The surface this nanobody covers lies at the C-terminal end of a bacterial DUF2188 domain-containing protein: a strand rich in charged side chains, followed by a serine-rich tail.

Target sequence: MPAQERPKLKVYEVAPDPKGGWRGAALGSSRAVAKGATKELVVKRTISAAKRQPAASVRIKGRDGRVQEERTYPRRADPSSSSR

Starting nanobody: QVQLVESGGGLVQAGGSLRLSCAASGITSNIYEMGWYRQAPGKERELVAGINIRFGSTYYADSVKGRFTISRDNAKNTVYLQMNSLKPEDTAVYYCAALRYSGDFTRYWGQGTQVTVSS

The predicted pose of the binder on its target:
């Protein structure tokens, strides 16, 4: 079971903020780790927070609420990867 | 940015076939893998099939081995999923994904295409 042997991930999301701009936060947390006017800045700051974790992913949503991009740290912790 | 557009989904009877297509556009240099994932209602998104873009090696979920074939158009950034001997349990939204490197690895996701297999 490849996915069962991977480290547990701390998942972060970057999404439009209802009050304007963009917001990055860990799932289940009410506190943002980043807010800003541009998606690019908030993504960068959220990635910095995610990289401080033993294993993490950042899911980046578009304005329609769909996940468009995902980055996983370290690479091998990606549950979408084949492990053989 | 990489944009992925899936097509080819639909309704088909059990035992039938469908062919899904996924075209990548935008900044498509350094795409290392492309693949298909599926998500049925109430379930997690799962890997169905993938292909290494440079070497052409493929991999499949056990549940689809021998029935599904992933392939790539070498002249285009397009991958296909040939789905044969379809079963009702194959019913799901099928998503294309591409893994691209540019200083960091990013998996890009398409919007999905519905596949429904009736008995």
């Amino acid at each position: 079971m490849p996915a069962q042997e991977r480290p547990k991930l701390k998942v972060y999301e970057v999404a439009p903020d209802p009050k304007g701009g963009w917001r990055g936060a860990a799932l289940g947390s009410s506190r943002a780790v980043a807010k800003g006017a541009t998606k690019e800045l908030v993504v960068k700051r959220t990635i910095s927070a995610a990289k401080r974790q033993p294993a993490a992913s950042v899911r980046i949503k578009g304005r329609d609420g769909r996940v468009q991009e995902e980055r996983t740290y370290p690479r091998r912790a990606d549950p979408s990867s084949s492990s053989r | 940015q990489v944009q992925l557009v899936e097509s080819g989904g639909g309704l088909v009877q059990a035992g039938g076939s469908l062919r899904l297509s996924c075209a990548a556009s935008g900044i498509t240099s350094n795409i290392y893998e492309m693949g298909w994932y599926r998500q049925a209602p109430g379930k997690e998104r799962e890997l169905v099939a993938g292909i290494n873009i440079r070497f052409g090696s493929t991999y499949y979920a056990d549940s689809v081995k021998g029935r599904f074939t992933i392939s790539r158009d070498n002249a285009k950034n397009t991958v296909y999923l040939q789905m044969n001997s379809l079963k009702p349990e194959d019913t799901a939204v099928y998503y294309c994904a591409a893994l691209r490197y540019s200083g960091d690895f990013t998996r890009y996701w398409g919007q999905g295409t519905q596949v429904t297999v009736s008995s």

All structures and binding effects here are predicted by computer, not measured in a laboratory. Residues are numbered sequentially along each chain, without an antibody numbering scheme.

At the start, the binder's CDR3 and the framework just after it lie along the target's strand, from Q68 to Y73, while the binder's Y37 and Y59 meet the tail. Each round makes a replacement in the running best, which changes only when a variant is predicted to beat it.

## Round 1: F105->P

Does F105->P make the binder stick better? No, predicted binding is far worse. The binder's F105, in CDR3, rests against the target's R75, whereas the proline variant has no reliable pose. Proline removes an aromatic ring and constrains the backbone, and either could matter.

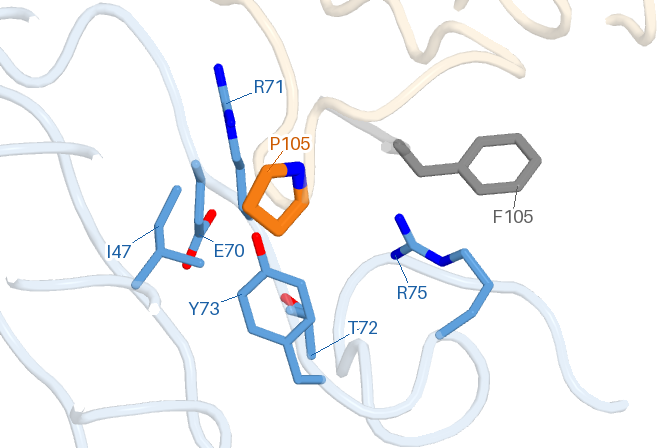
F105->P overlaid on the earlier pose near the target's R71, Y73 and R75, with the old side chain gray, the new one orange and target residues blue. Throughout, dashed lines are the polar contacts of just the one model drawn; the text goes by what most predictions agree on, which may be fewer bonds.

## Round 2: F55->E

Does the F55->E variant lose affinity? No, it gains predicted affinity and becomes the running best. Neither side chain at this CDR2 position touches the target consistently, so contacts do not explain the gain. Glutamate may simply suit a position facing water.

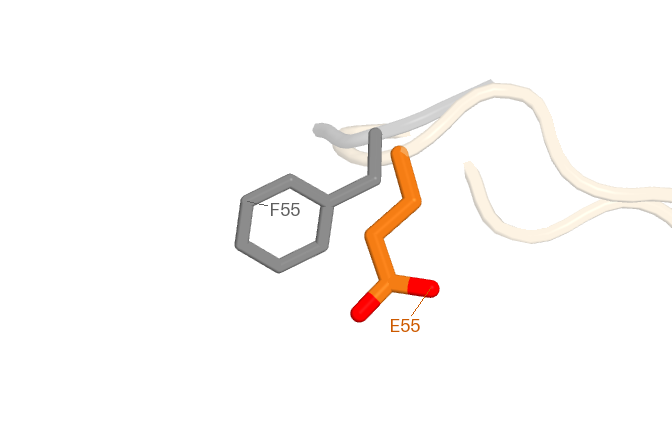
F55->E, with no target residue close enough to be drawn.

## Round 3: E33->Y

What happens if we go with E33->Y? Modelled binding gets much weaker. In the running best, E33 of CDR1 hydrogen-bonds to the target's S82, but with tyrosine the binder's placement is uncertain. A carboxylate readily accepts hydrogen bonds, and the bulky ring may crowd the tail.

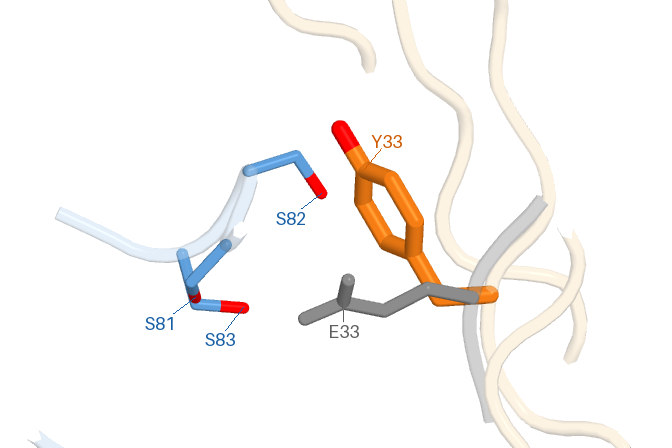
E33->Y overlaid on the earlier pose beside the target's S81, S82 and S83.

## Round 4: D104->T

How does D104->T compare with the running best? It is predicted to underperform badly. D104 of CDR3 forms a salt bridge with the target's R71, and both hydrogen-bonds to and lies against its Y73. No dependable pose emerges for threonine, which is polar but lacks the charge to pair with arginine.

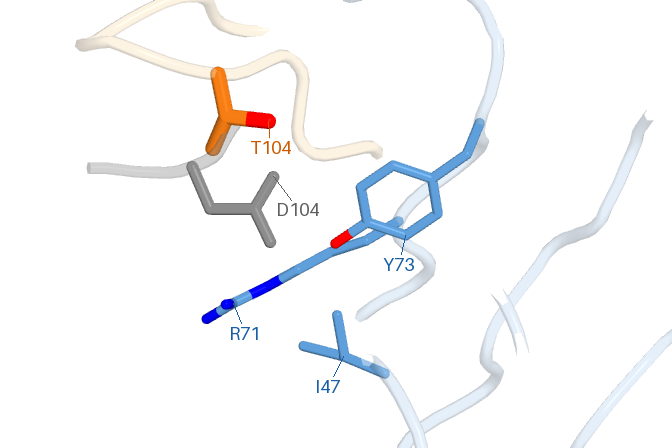
D104->T near the target's I47, R71 and Y73.

## Round 5: L99->I

Is binding impaired by L99->I? Yes, the predicted impairment is large. Both side chains at this CDR3 position only graze the target's R75, but elsewhere the binder's L47 loses its packing on the target's S82. Isoleucine branches closer to the backbone, which might disturb the surface that holds the tail.

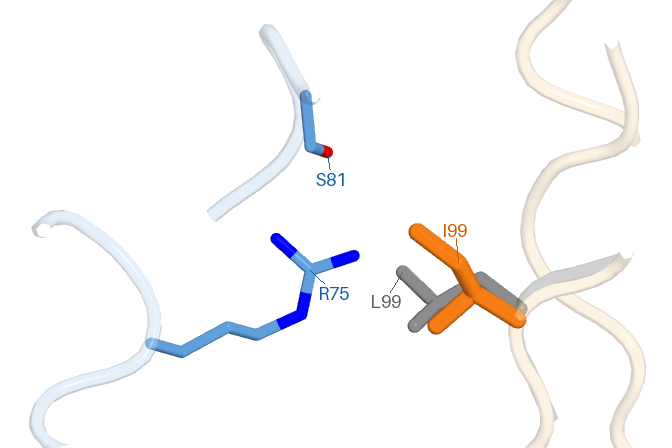
L99->I near the target's R75 and S81.

## Round 6: D104->S

Would D104->S give a tighter grip? No, computed binding is much worse. Where aspartate engages the target's R71 and Y73, serine leaves the complex without a settled arrangement. Serine is small and unbranched, so missing charge seems a likelier problem than crowding.

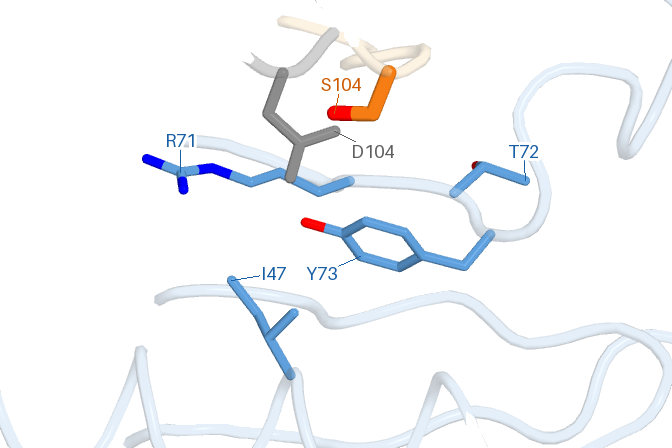
D104->S near the target's R71, T72 and Y73.

## Round 7: D104->H

Does the D104->H variant lose affinity? Yes, the predicted loss is large. Histidine could in principle hydrogen-bond to the target's Y73, yet no trustworthy pose replaces the aspartate's contacts. Like threonine and serine, it offers the target's R71 no negative charge.

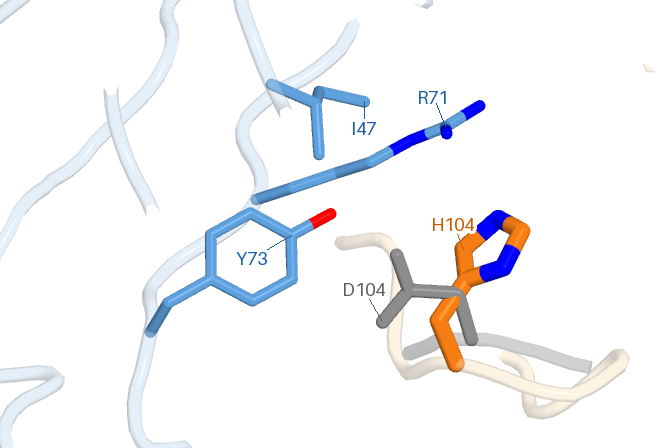
D104->H beside the target's I47, R71 and Y73.

## Round 8: F105->K

What happens with F105->K? Expected binding weakens sharply. Phenylalanine's packing on the target's R75 gives way to an uncertain pose. Lysine may repel the arginine, but the feature it shares with proline is the missing ring, whose flat face suits an arginine side chain.

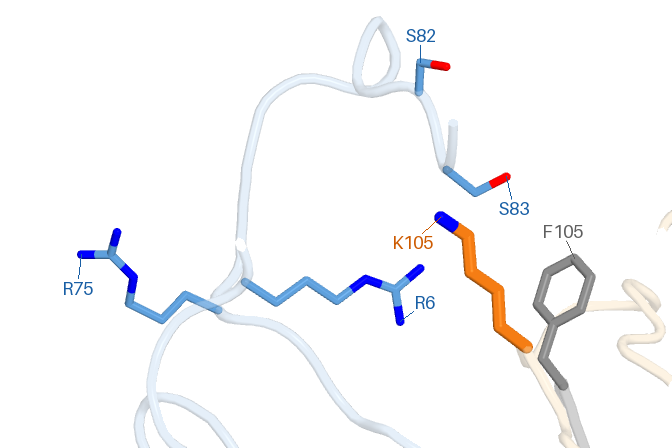
F105->K with the target's R6, R75, S82 and S83.

## Round 9: L99->Y

How does L99->Y measure up? It is predicted to fall far short of the running best. Leucine just brushes the target's R75, and tyrosine, which might have reached further, yields no convincing complex. There may be too little room for a ring here.

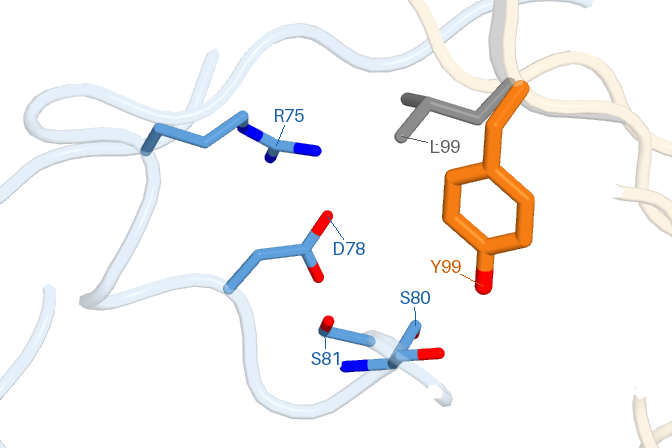
L99->Y overlaid on the earlier pose near the target's R75, D78, S80 and S81.

## Round 10: Y59->N

Is binding impaired by Y59->N? Not at all; predicted binding is enhanced, and this variant, which keeps E55, becomes the running best. By this stage Y59 of CDR2 only skims the target's S82 and R84. Asparagine hydrogen-bonds to the backbone of S82 and packs against R84, so its short amide probably lets the tail settle closer.

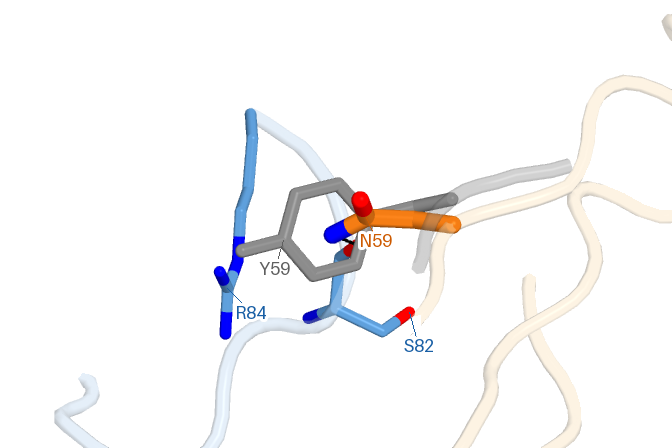
Y59->N beside the target's S82 and R84.

## Round 11: L99->A

Does L99->A help the binder hold on? No, modelled binding is far worse. In the new running best, L99 sits against the target's R75, while the alanine variant cannot be placed with confidence. With smaller, larger and differently branched side chains all faring poorly, leucine's particular shape seems to matter.

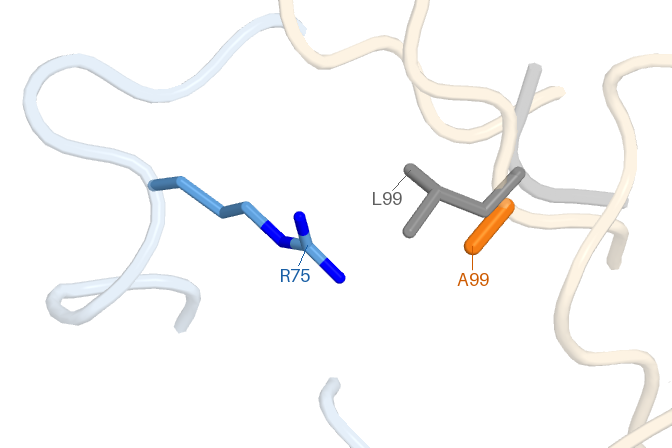
L99->A near the target's R75.

## Round 12: T106->K

Does the T106->K variant lose affinity? Yes, predicted affinity drops steeply. T106 of CDR3 nestles against the target's E69 and R71 and hydrogen-bonds to R71. Lysine might have paired with E69, but no firm pose results; it may fit poorly, and it brings positive charge near R71.

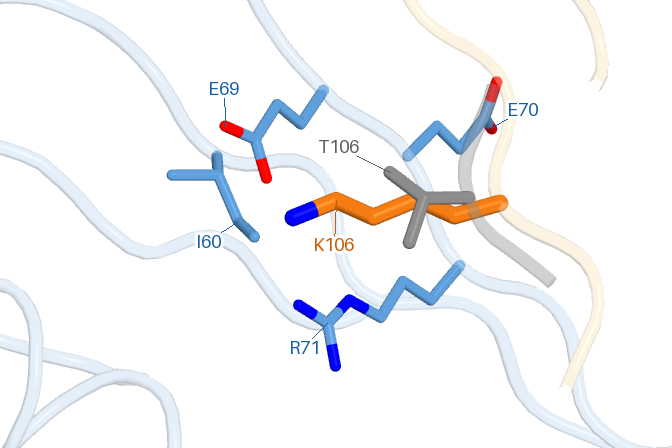
T106->K overlaid on the earlier pose by the target's E69, E70 and R71.

## Round 13: T106->S

What happens if we choose T106->S? Computed binding becomes much weaker. Serine keeps a hydroxyl that could bond to the target's R71, yet its pose is unreliable. Threonine's extra methyl probably helps it pack against the target's E69 and R71, and its branching favors a strand-like backbone.

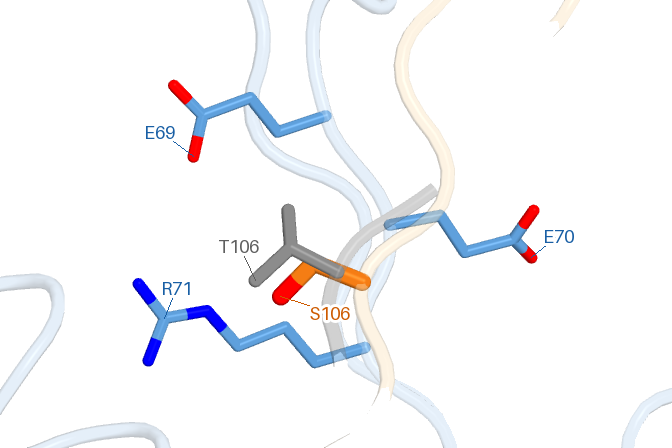
T106->S overlaid on the earlier pose next to the target's E69, E70 and R71.

## Round 14: N59->E

How does N59->E fare against the running best? It is predicted to do far worse. Glutamate hydrogen-bonds to and packs on the target's S82, but gives up asparagine's backbone bond and its contact with R84. The binder's E33 also loses its bond to S82, and its W109 stops packing on the target's S80. The longer, charged side chain may pull the tail out of position.

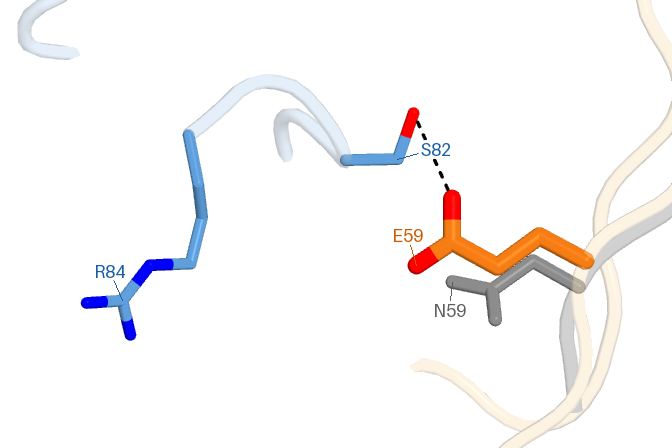
N59->E beside the target's S82 and R84.

## Round 15: R107->K

Is binding impaired by R107->K? Yes, severely, according to the prediction. R107 of CDR3 pairs backbone to backbone with the target's E70, forms a salt bridge with D78 and leans on S80, despite the like-charged R75 nearby. Lysine keeps the charge but finds no assured pose, suggesting that arginine's reach and flat tip matter.

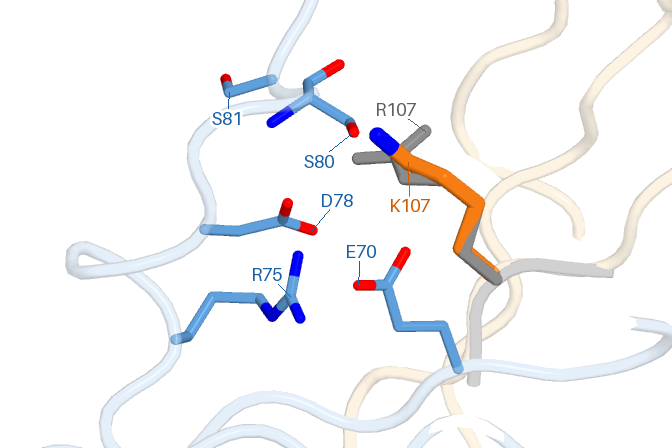
R107->K overlaid on the earlier pose among the target's E70, R75, D78 and S80.

## Round 16: R107->Y

Does R107->Y make the binder stick better? No, expected binding is much worse. Tyrosine would ease any repulsion from the target's R75 but cannot form the salt bridge with D78, and its pose stays unresolved. Neither a ring nor charge alone appears to stand in for arginine.

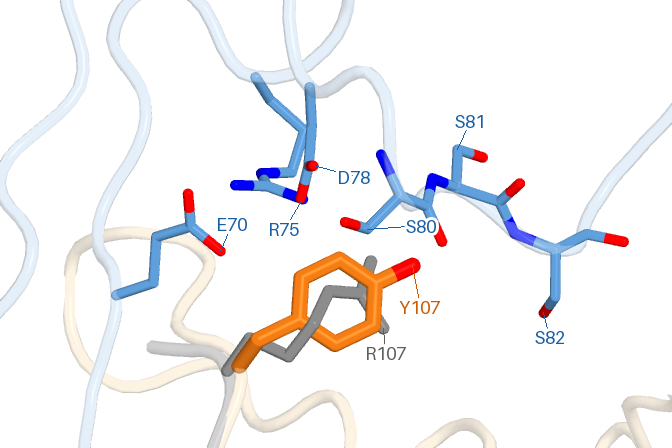
R107->Y overlaid on the earlier pose among the target's E70, R75, D78 and S80.

## What this target wants

The best design overall carries F55->E and Y59->N. It is predicted to bind far better than the starting nanobody, though its modelled interface is only moderately certain.

Final nanobody: QVQLVESGGGLVQAGGSLRLSCAASGITSNIYEMGWYRQAPGKERELVAGINIREGSTNYADSVKGRFTISRDNAKNTVYLQMNSLKPEDTAVYYCAALRYSGDFTRYWGQGTQVTVSS

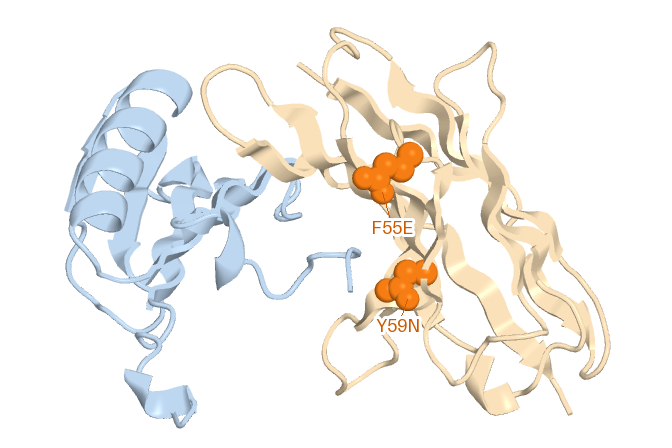
The final complex, with the target pale blue, the binder pale orange and the side chains changed by F55->E and Y59->N as orange spheres.

Along the target's strand and the stretch beyond it, the predictions favor the original CDR3: negative D104 for the target's R71 and Y73, compact, branched T106 for E69 and R71, and R107 for D78, with aromatic F105 and leucine at 99 against R75. The binder's Y108, W109 and Q111 extend this interface, although no round tests them.

At the tail, they favor the binder's E33 facing the target's S82 and a short, neutral amide at 59, supported by the untested Y37 and L47. Away from the interface, glutamate is preferred to phenylalanine at 55.

The predictions argue against tyrosine at 33, glutamate at 59 and removing the charge at 104. They also discourage seemingly conservative CDR3 replacements, since L99->I, T106->S and R107->K each carry a large predicted cost.